# Nanobody substitutions against a putative Se/S carrier protein-like domain

The starting design was a 125-residue nanobody whose three CDR loops lay against a helix and neighbouring strands of its target, a putative Se/S carrier protein-like domain-containing protein from Eubacteriales. All structures and changes in binding came from prediction, not experiment. Numbering is sequential along each chain.

Target: MEKVFYVLFNNHENGLKLNSKLKENGLQSMISPTPRSLSKCCGISLIVEENELDEVRRVVEENDIEIITIESIERDINPNRDRYC

Starting design: QVQLVESGGGLVQAGGSLRLSCAASGFLGNILEMAWFRRAPGKEREFVAAIYSGSDRTYYADSVKGRFTISRDHAKNTVSLQMNSLRPEDTAVYYCAASEVYRPGNTDESDYKYWGQGTRVTVSA

In silico complex, binder last:
């Protein structure tokens, strides 16, 4: 099982700002619709890498970007899509 | 799950010093800040000090500024509270807490999801 980490926001502007700041710092991020199981706030979130969470938290705090939380969903990698392309 | 365990409480005379420690264990990757709160007998729990987990920036209640210092040891996942110039009104159970929320300058205990069991500090006159 693989965990996917989502940064949740109270508004869309904070999500876009954080996405931009993460890119400036060479960190992975992807804008994603918030999964229904995590729909506590606005409808978009950022997918981030587990091994970059220390840097993600630093960027959040250094740029004073409000977040609700960083939550994970356990996802099964789809075996029928286990291919090299 | 995050687990927090406080230590270092005790009896000290007014004007003295004491150092509290909070050991954190479990998954900490989504913890944005850690804090100390305290509850004096018969009073509401109140904010004391906080440290942000990613940046190590700190924030203090006015009643403890200049006397208390919060710090973090990243290698040991511990947060410490150095309490100097203690007064009898600092007598309380001190609680370590951790939050997944980031709001600058936030002292609202309702944002803190994880709590330790507390360590008692008694300051005698």
């Amino acid at each position: 099982m693989e965990k996917v980490f989502y940064v949740l926001f109270n508004n869309h502007e904070n999500g876009l700002k954080l996405n931009s700041k993460l890119k400036e710092n060479g960190l992975q991020s992807m804008i994603s619709p918030t999964p229904r199981s995590l729909s506590k706030c606005c409808g978009i979130s950022l997918i981030v890498e587990e091994n970059e969470l220390d840097e993600v938290r630093r960027v959040v705090e250094e740029n004073d970007i409000e977040i609700i939380t960083i939550e994970s969903i356990e996802r099964d990698i789809n075996p029928n899509r286990d291919r090299y392309c | 799950q995050v687990q927090l365990v406080e230590s270092g409480g005790g009896l000290v005379q007014a004007g003295g010093s004491l150092r509290l420690s909070c050991a954190a264990s479990g998954f900490l990757g989504n913890i944005l800040e850690m804090a100390w709160f305290r509850r004096a007998p018969g009073k509401e729990r109140e904010f004391v000090a906080a440290i942000y987990s990613g940046s190590d920036r700190t924030y203090y209640a006015d009643s403890v500024k200049g006397r208390f210092t919060i710090s973090r040891d990243h290698a040991k996942n511990t947060v410490s509270l150095q309490m100097n110039s203690l007064r009898p009104e600092d007598t309380a159970v001190y609680y370590c807490a951790a939050s997944e929320v980031y709001r600058p300058g936030n002292t609202d205990e309702s944002d803190y999801k994880y709590w330790g069991q507390g360590t008692r500090v008694t300051v005698s006159a």

The backbone of CDR1 hydrogen-bonded to target Arg57, while CDR2 gathered around target Glu61. In CDR3, Tyr102 rested against the end of the helix and the following loop, and Glu100 reached target Thr69. Each step below was made on, and compared with, the best design so far, called the template.

Step 1. Following I31W and S55N, predicted binding was sharply reduced. Binder Ile31 had bonded through its backbone to target Arg57, and binder Ser55 to target Glu61. The variant could not be placed reliably, so crowding by tryptophan was only a possibility. The starting design remained the template.

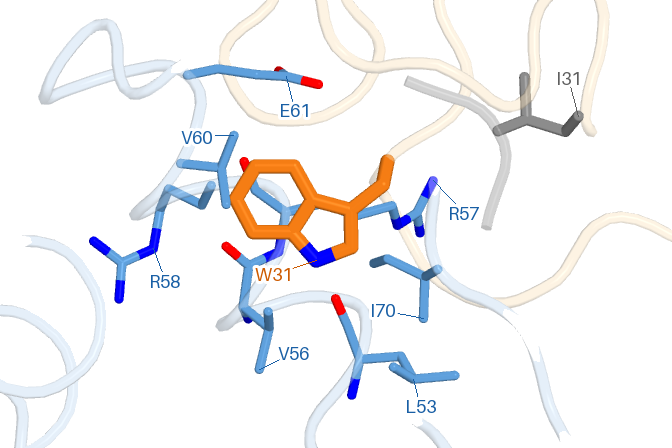
I31W overlaid on the template's pose, with the old side chain gray, the new one orange and target residues, including Arg57 and Glu61, blue. The close-ups each come from a single predicted structure, whose polar contacts are dashed; the description keeps to bonds found in a majority of the models.

Step 2. As I read the prediction, L28Y with V101Y was a large loss for binding. The backbone of binder Leu28 had bonded to target Arg57, while binder Val101 only grazed target Ile67 and Ile68. No dependable pose emerged to explain the loss, and both tyrosines were dropped.

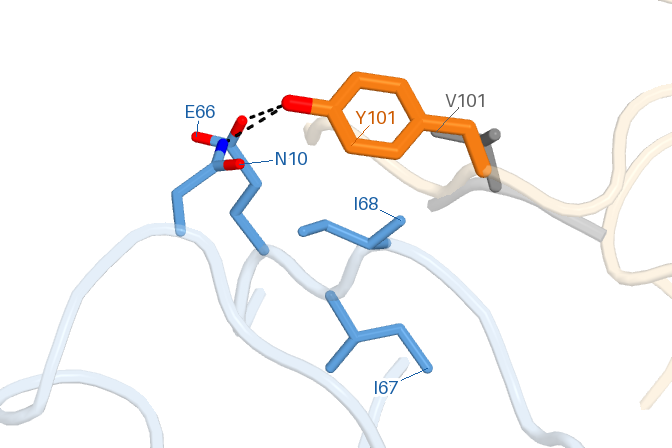
V101Y beside target Asn10, Glu66, Ile67 and Ile68.

Step 3. Carrying M34I and E100Q, the binder was greatly improved in predicted binding and became the template. Binder Glu100 had bonded to target Thr69 but held a negative charge near target Glu71. Neutral glutamine kept that bond and added others to target Glu71 and the Ile70 backbone. Target Arg57 also gained a bond with binder Ser53 and lost one with binder Leu28. Relief of repulsion plausibly helped, although M34I, without steady target contact before or after, may have contributed indirectly.

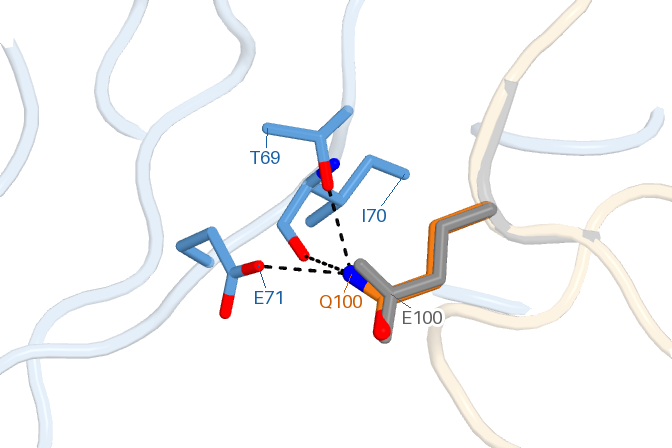
E100Q beside target Thr69, Ile70 and Glu71.

Step 4. Following S53E and Y102F, modelled binding was enhanced, and both were carried forward. Binder Phe102 lost tyrosine's hydrogen bonds to target Glu61 and Asp64 but kept its packing and its backbone bond to target Ile67, suggesting that the hydroxyl was dispensable. Binder position 53 gave up its bond to target Arg57, while binder Leu28 regained its own. Neither substitution could be credited alone.

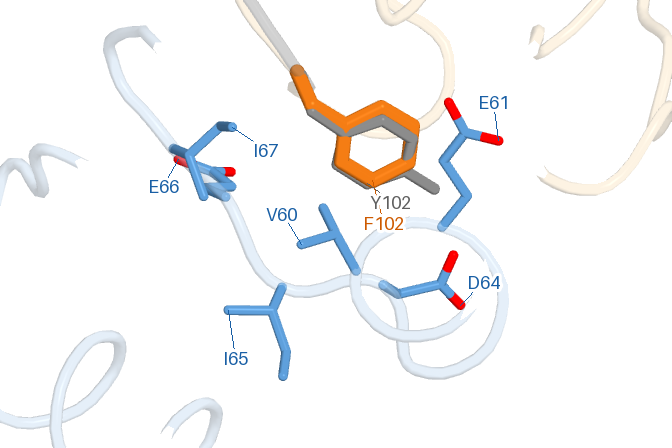
Y102F among target Val60, Glu61, Asp64, Ile65 and Ile67.

Step 5. To my eye, Q100V with V101R made little difference to predicted binding, so the template stood. Binder Val100 replaced glutamine's hydrogen bonds with a backbone bond to target Thr69, while binder Arg101 packed against target Ile68, which valine had only brushed. The added packing may have offset the lost bonds.

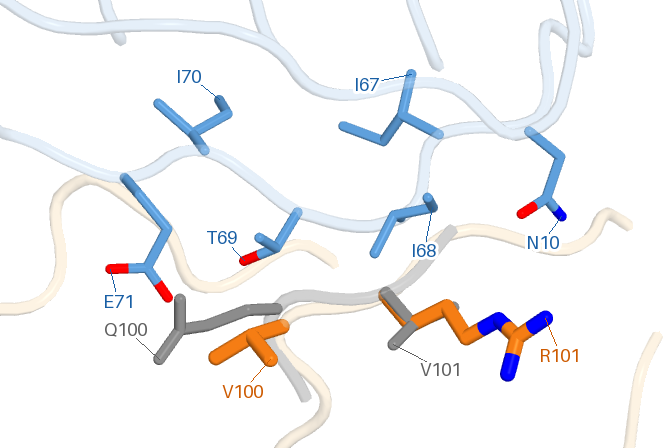
Q100V and V101R beside target Ile68, Thr69 and Glu71.

Step 6. Carrying I31P and V101Y, the binder was severely impaired in predicted binding and was set aside. Proline might have distorted the CDR1 backbone that had bonded to target Arg57, and tyrosine again replaced the lightly engaged binder Val101. Without a trustworthy pose, the cause stayed open.

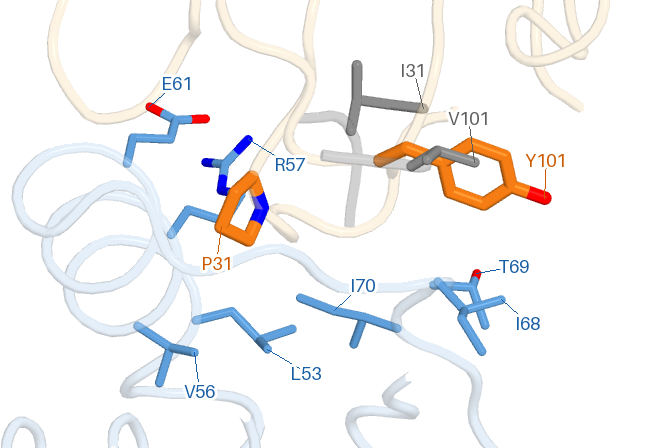
I31P and V101Y overlaid on the template's pose near target Arg57, Glu61 and Ile68.

Step 7. Following E53N and Q100S, computed binding was reduced, and neither was kept. Binder position 53 stayed at the margin of the interface. Binder Ser100 still bonded to target Thr69 but no longer to Ile70 or Glu71, probably for lack of reach. The bond from binder Leu28 to target Arg57 also disappeared.

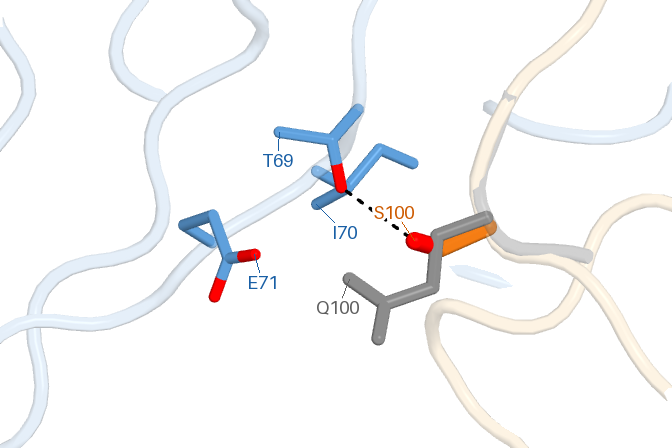
Q100S beside target Thr69, Ile70 and Glu71.

Step 8. The way I read it, G54S with Q100E was a heavy loss for predicted binding, leaving the template unchanged. Binder Ser54 kept glycine's backbone bond to target Glu61 and added contacts with target Asp54, Arg57 and Arg58. Binder Glu100, however, lost the bonds to target Ile70 and Glu71 and again put like charges together. That fitted the repulsion inferred in step 3, though serine may have carried its own cost.

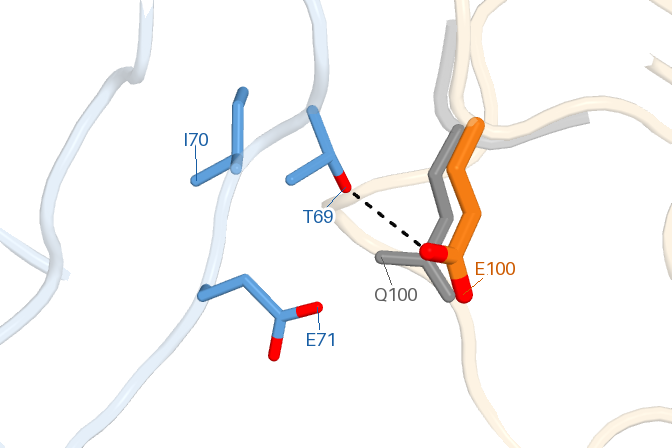
Q100E beside target Thr69, Ile70 and Glu71.

Step 9. With E53K and G54W, the binder fell behind the template in modelled binding and was dropped. Binder Trp54 added packing against target Asp54, Arg57 and Glu61, binder Lys53 gained a backbone bond to target Glu61, and binder Arg103 formed a salt bridge with target Glu66. Yet CDR1 lost contacts with target Phe5, Arg57 and Ile70, as though accommodating one loop had unseated another.

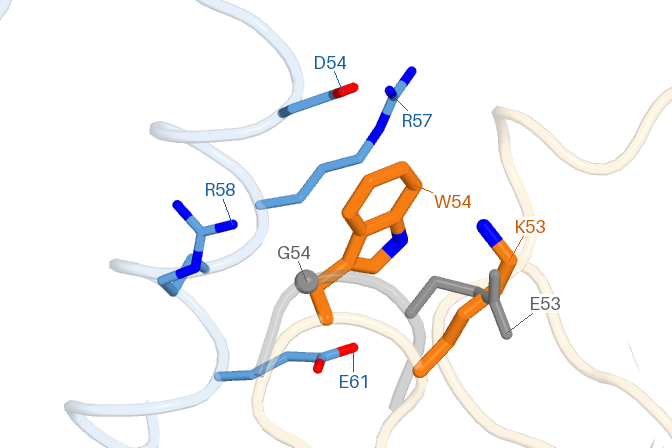
E53K and G54W beside target Asp54, Arg57, Arg58 and Glu61.

Step 10. Following L28Q and G29D, predicted binding fell steeply, and the template stayed. Binder Asp29 kept its backbone bond to target Arg57 and packed against target Leu53, but sat near the target's acidic Glu50 and Asp54. Binder positions 28 and 31 lost their bonds to target Arg57, and binder Phe27 and Leu32 lost packing contacts. Repulsion, or the loss of glycine's flexibility, may have disturbed the loop.

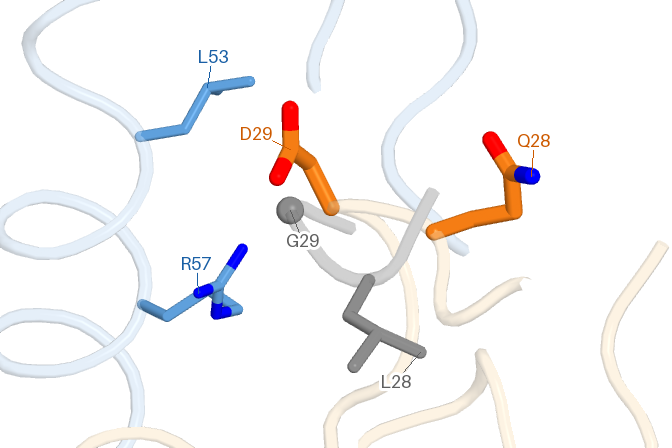
L28Q and G29D beside target Leu53 and Arg57.

Step 11. In my reading, I31Y with L32T was a major loss for computed binding, and the pair was discarded. Binder Ile31 had bonded to target Arg57, and binder Leu32 had nestled against target Arg57, Glu61, Ile67 and Ile70. Smaller, more polar threonine might fill that space poorly, but no convincing pose was available to check.

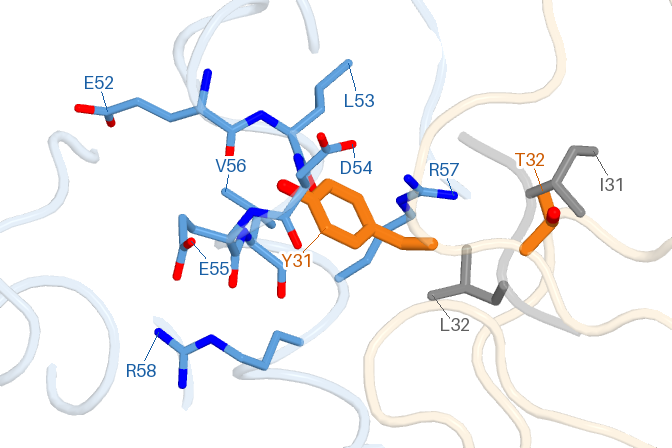
I31Y and L32T overlaid on the template's pose near target Leu53, Asp54 and Arg57.

Step 12. Carrying G54Q and R57M, the binder was greatly impaired in predicted binding and was not retained. The binder's own Arg57 had formed a salt bridge with target Asp64 and bonded to the target Glu61 backbone, roles methionine's side chain cannot fill. Glutamine may also have strained the loop where binder Gly54 met target Glu61. The variant's placement was too uncertain to tell.

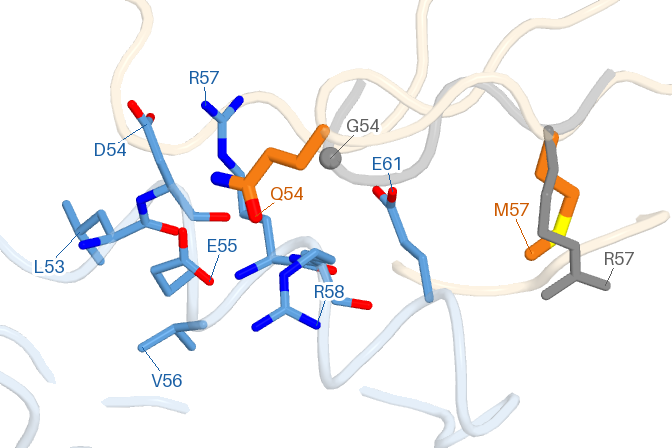
G54Q and R57M overlaid on the template's pose near target Asp54, Arg57, Arg58 and Glu61.

Step 13. Following F27M and R103N, modelled binding was much reduced, so the template held. Binder Phe27 had leaned against target Phe5, and binder Arg103 against target Glu66. Losing an aromatic partner or a positive charge near an acid could each have hurt, but the complex could not be modelled with confidence.

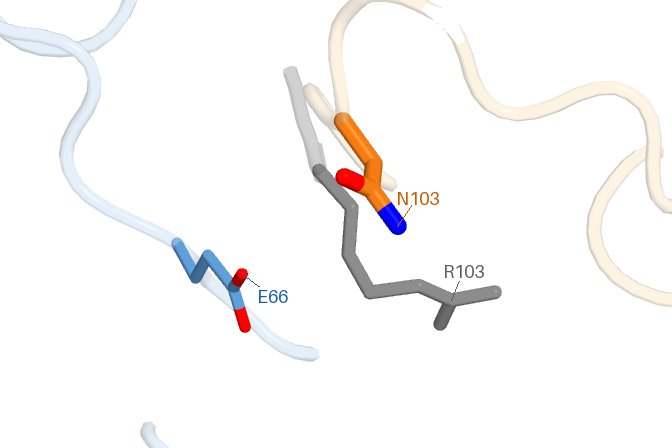
R103N overlaid on the template's pose beside target Glu66.

Step 14. As I saw it, G29D with N30Y was a large predicted loss, and neither substitution was kept. Binder Asn30 had packed against target Ile70 and bonded to its backbone, whereas tyrosine met target Phe5 and Ser72. Binder Phe27 lost target Phe5, perhaps displaced by the new ring, and binder Gln100 lost its bond to target Glu71. Binder Asp29 again lay near target Asp54, consistent with repulsion.

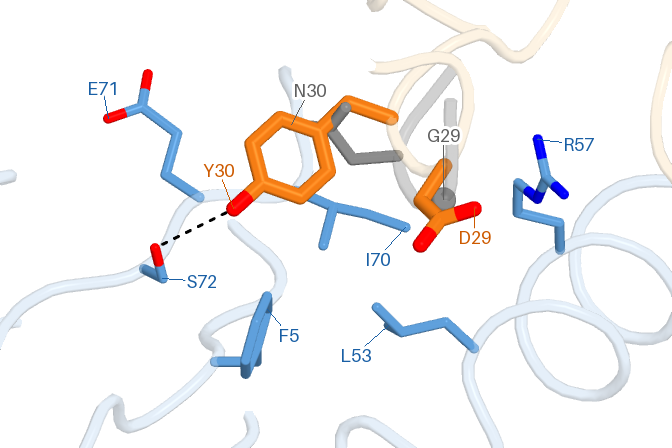
G29D and N30Y among target Phe5, Arg57, Ile70 and Ser72.

Step 15. Carrying S55T and R103K, the binder was improved in predicted binding and became the template. Binder Thr55 preserved serine's hydrogen bonds to target Glu61 and added packing against target Arg58 and Glu61, plausibly through its extra methyl group. Binder Lys103 lay against target Glu66 as arginine had, keeping the positive charge. Their separate contributions were unresolved.

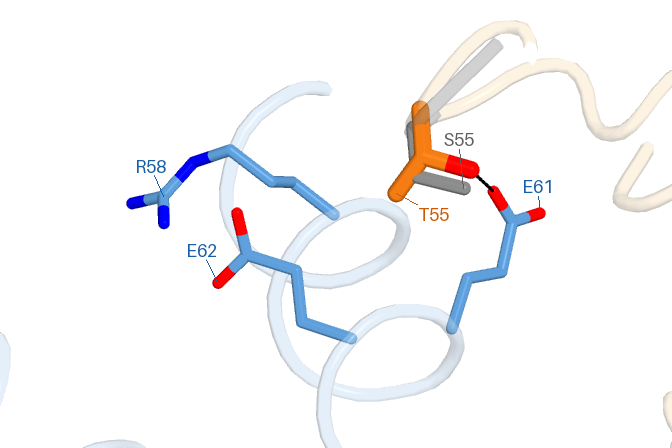
S55T beside target Arg58, Glu61 and Glu62.

Step 16. Following I31Q and E53S, predicted binding was strongly reduced, and both were rejected. Binder Ile31 had bonded to target Arg57, which binder Glu53 only skimmed. Because earlier templates had accommodated Ser53, suspicion fell on position 31, although no reliable pose supported that inference.

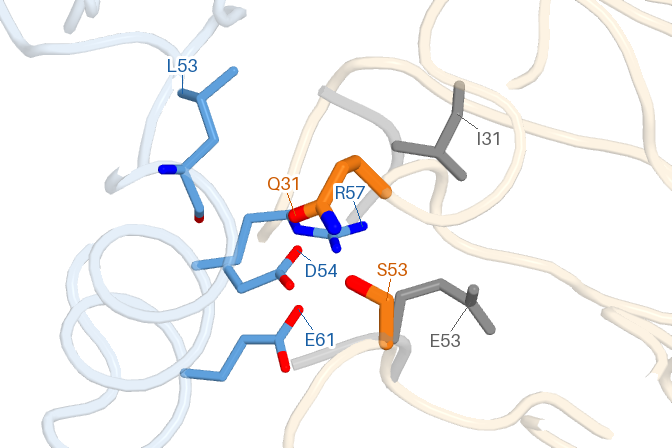
I31Q and E53S overlaid on the template's pose near target Leu53, Asp54, Arg57 and Glu61.

The best design overall came from step 15 and carried M34I, S53E, S55T, E100Q, Y102F and R103K. It was predicted to bind far better than the start, with a confidently modelled interface.

Final design: QVQLVESGGGLVQAGGSLRLSCAASGFLGNILEIAWFRRAPGKEREFVAAIYEGTDRTYYADSVKGRFTISRDHAKNTVSLQMNSLRPEDTAVYYCAASQVFKPGNTDESDYKYWGQGTRVTVSA

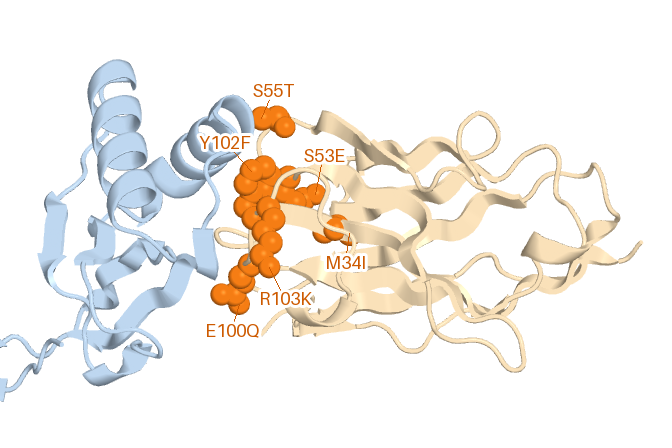
The final complex, with the target pale blue, the binder pale orange and side chains that differ from the start as orange spheres.

The predictions favored a binder whose CDR1 backbone held target Arg57, supported by an aromatic Phe27, a small Gly29, a hydrogen-bonding Asn30 and aliphatic Ile31 and Leu32. In CDR2, they favored Gly54 and a small hydroxyl-bearing Thr55 against target Glu61, with binder Arg57 paired to target Asp64. In CDR3, they favored a neutral amide at position 100 facing target Thr69 to Glu71, an aromatic ring at 102 against target Val60 and Ile65, and a positive side chain at 103 beside target Glu66.

The predictions disfavored variants that placed acids at binder positions 29 or 100, near the target's own acids, or that replaced binder Ile31 or Gly54. Added contacts also fared poorly when established CDR1 contacts were lost with them. Because substitutions came in pairs, each preference for a single position remained an inference.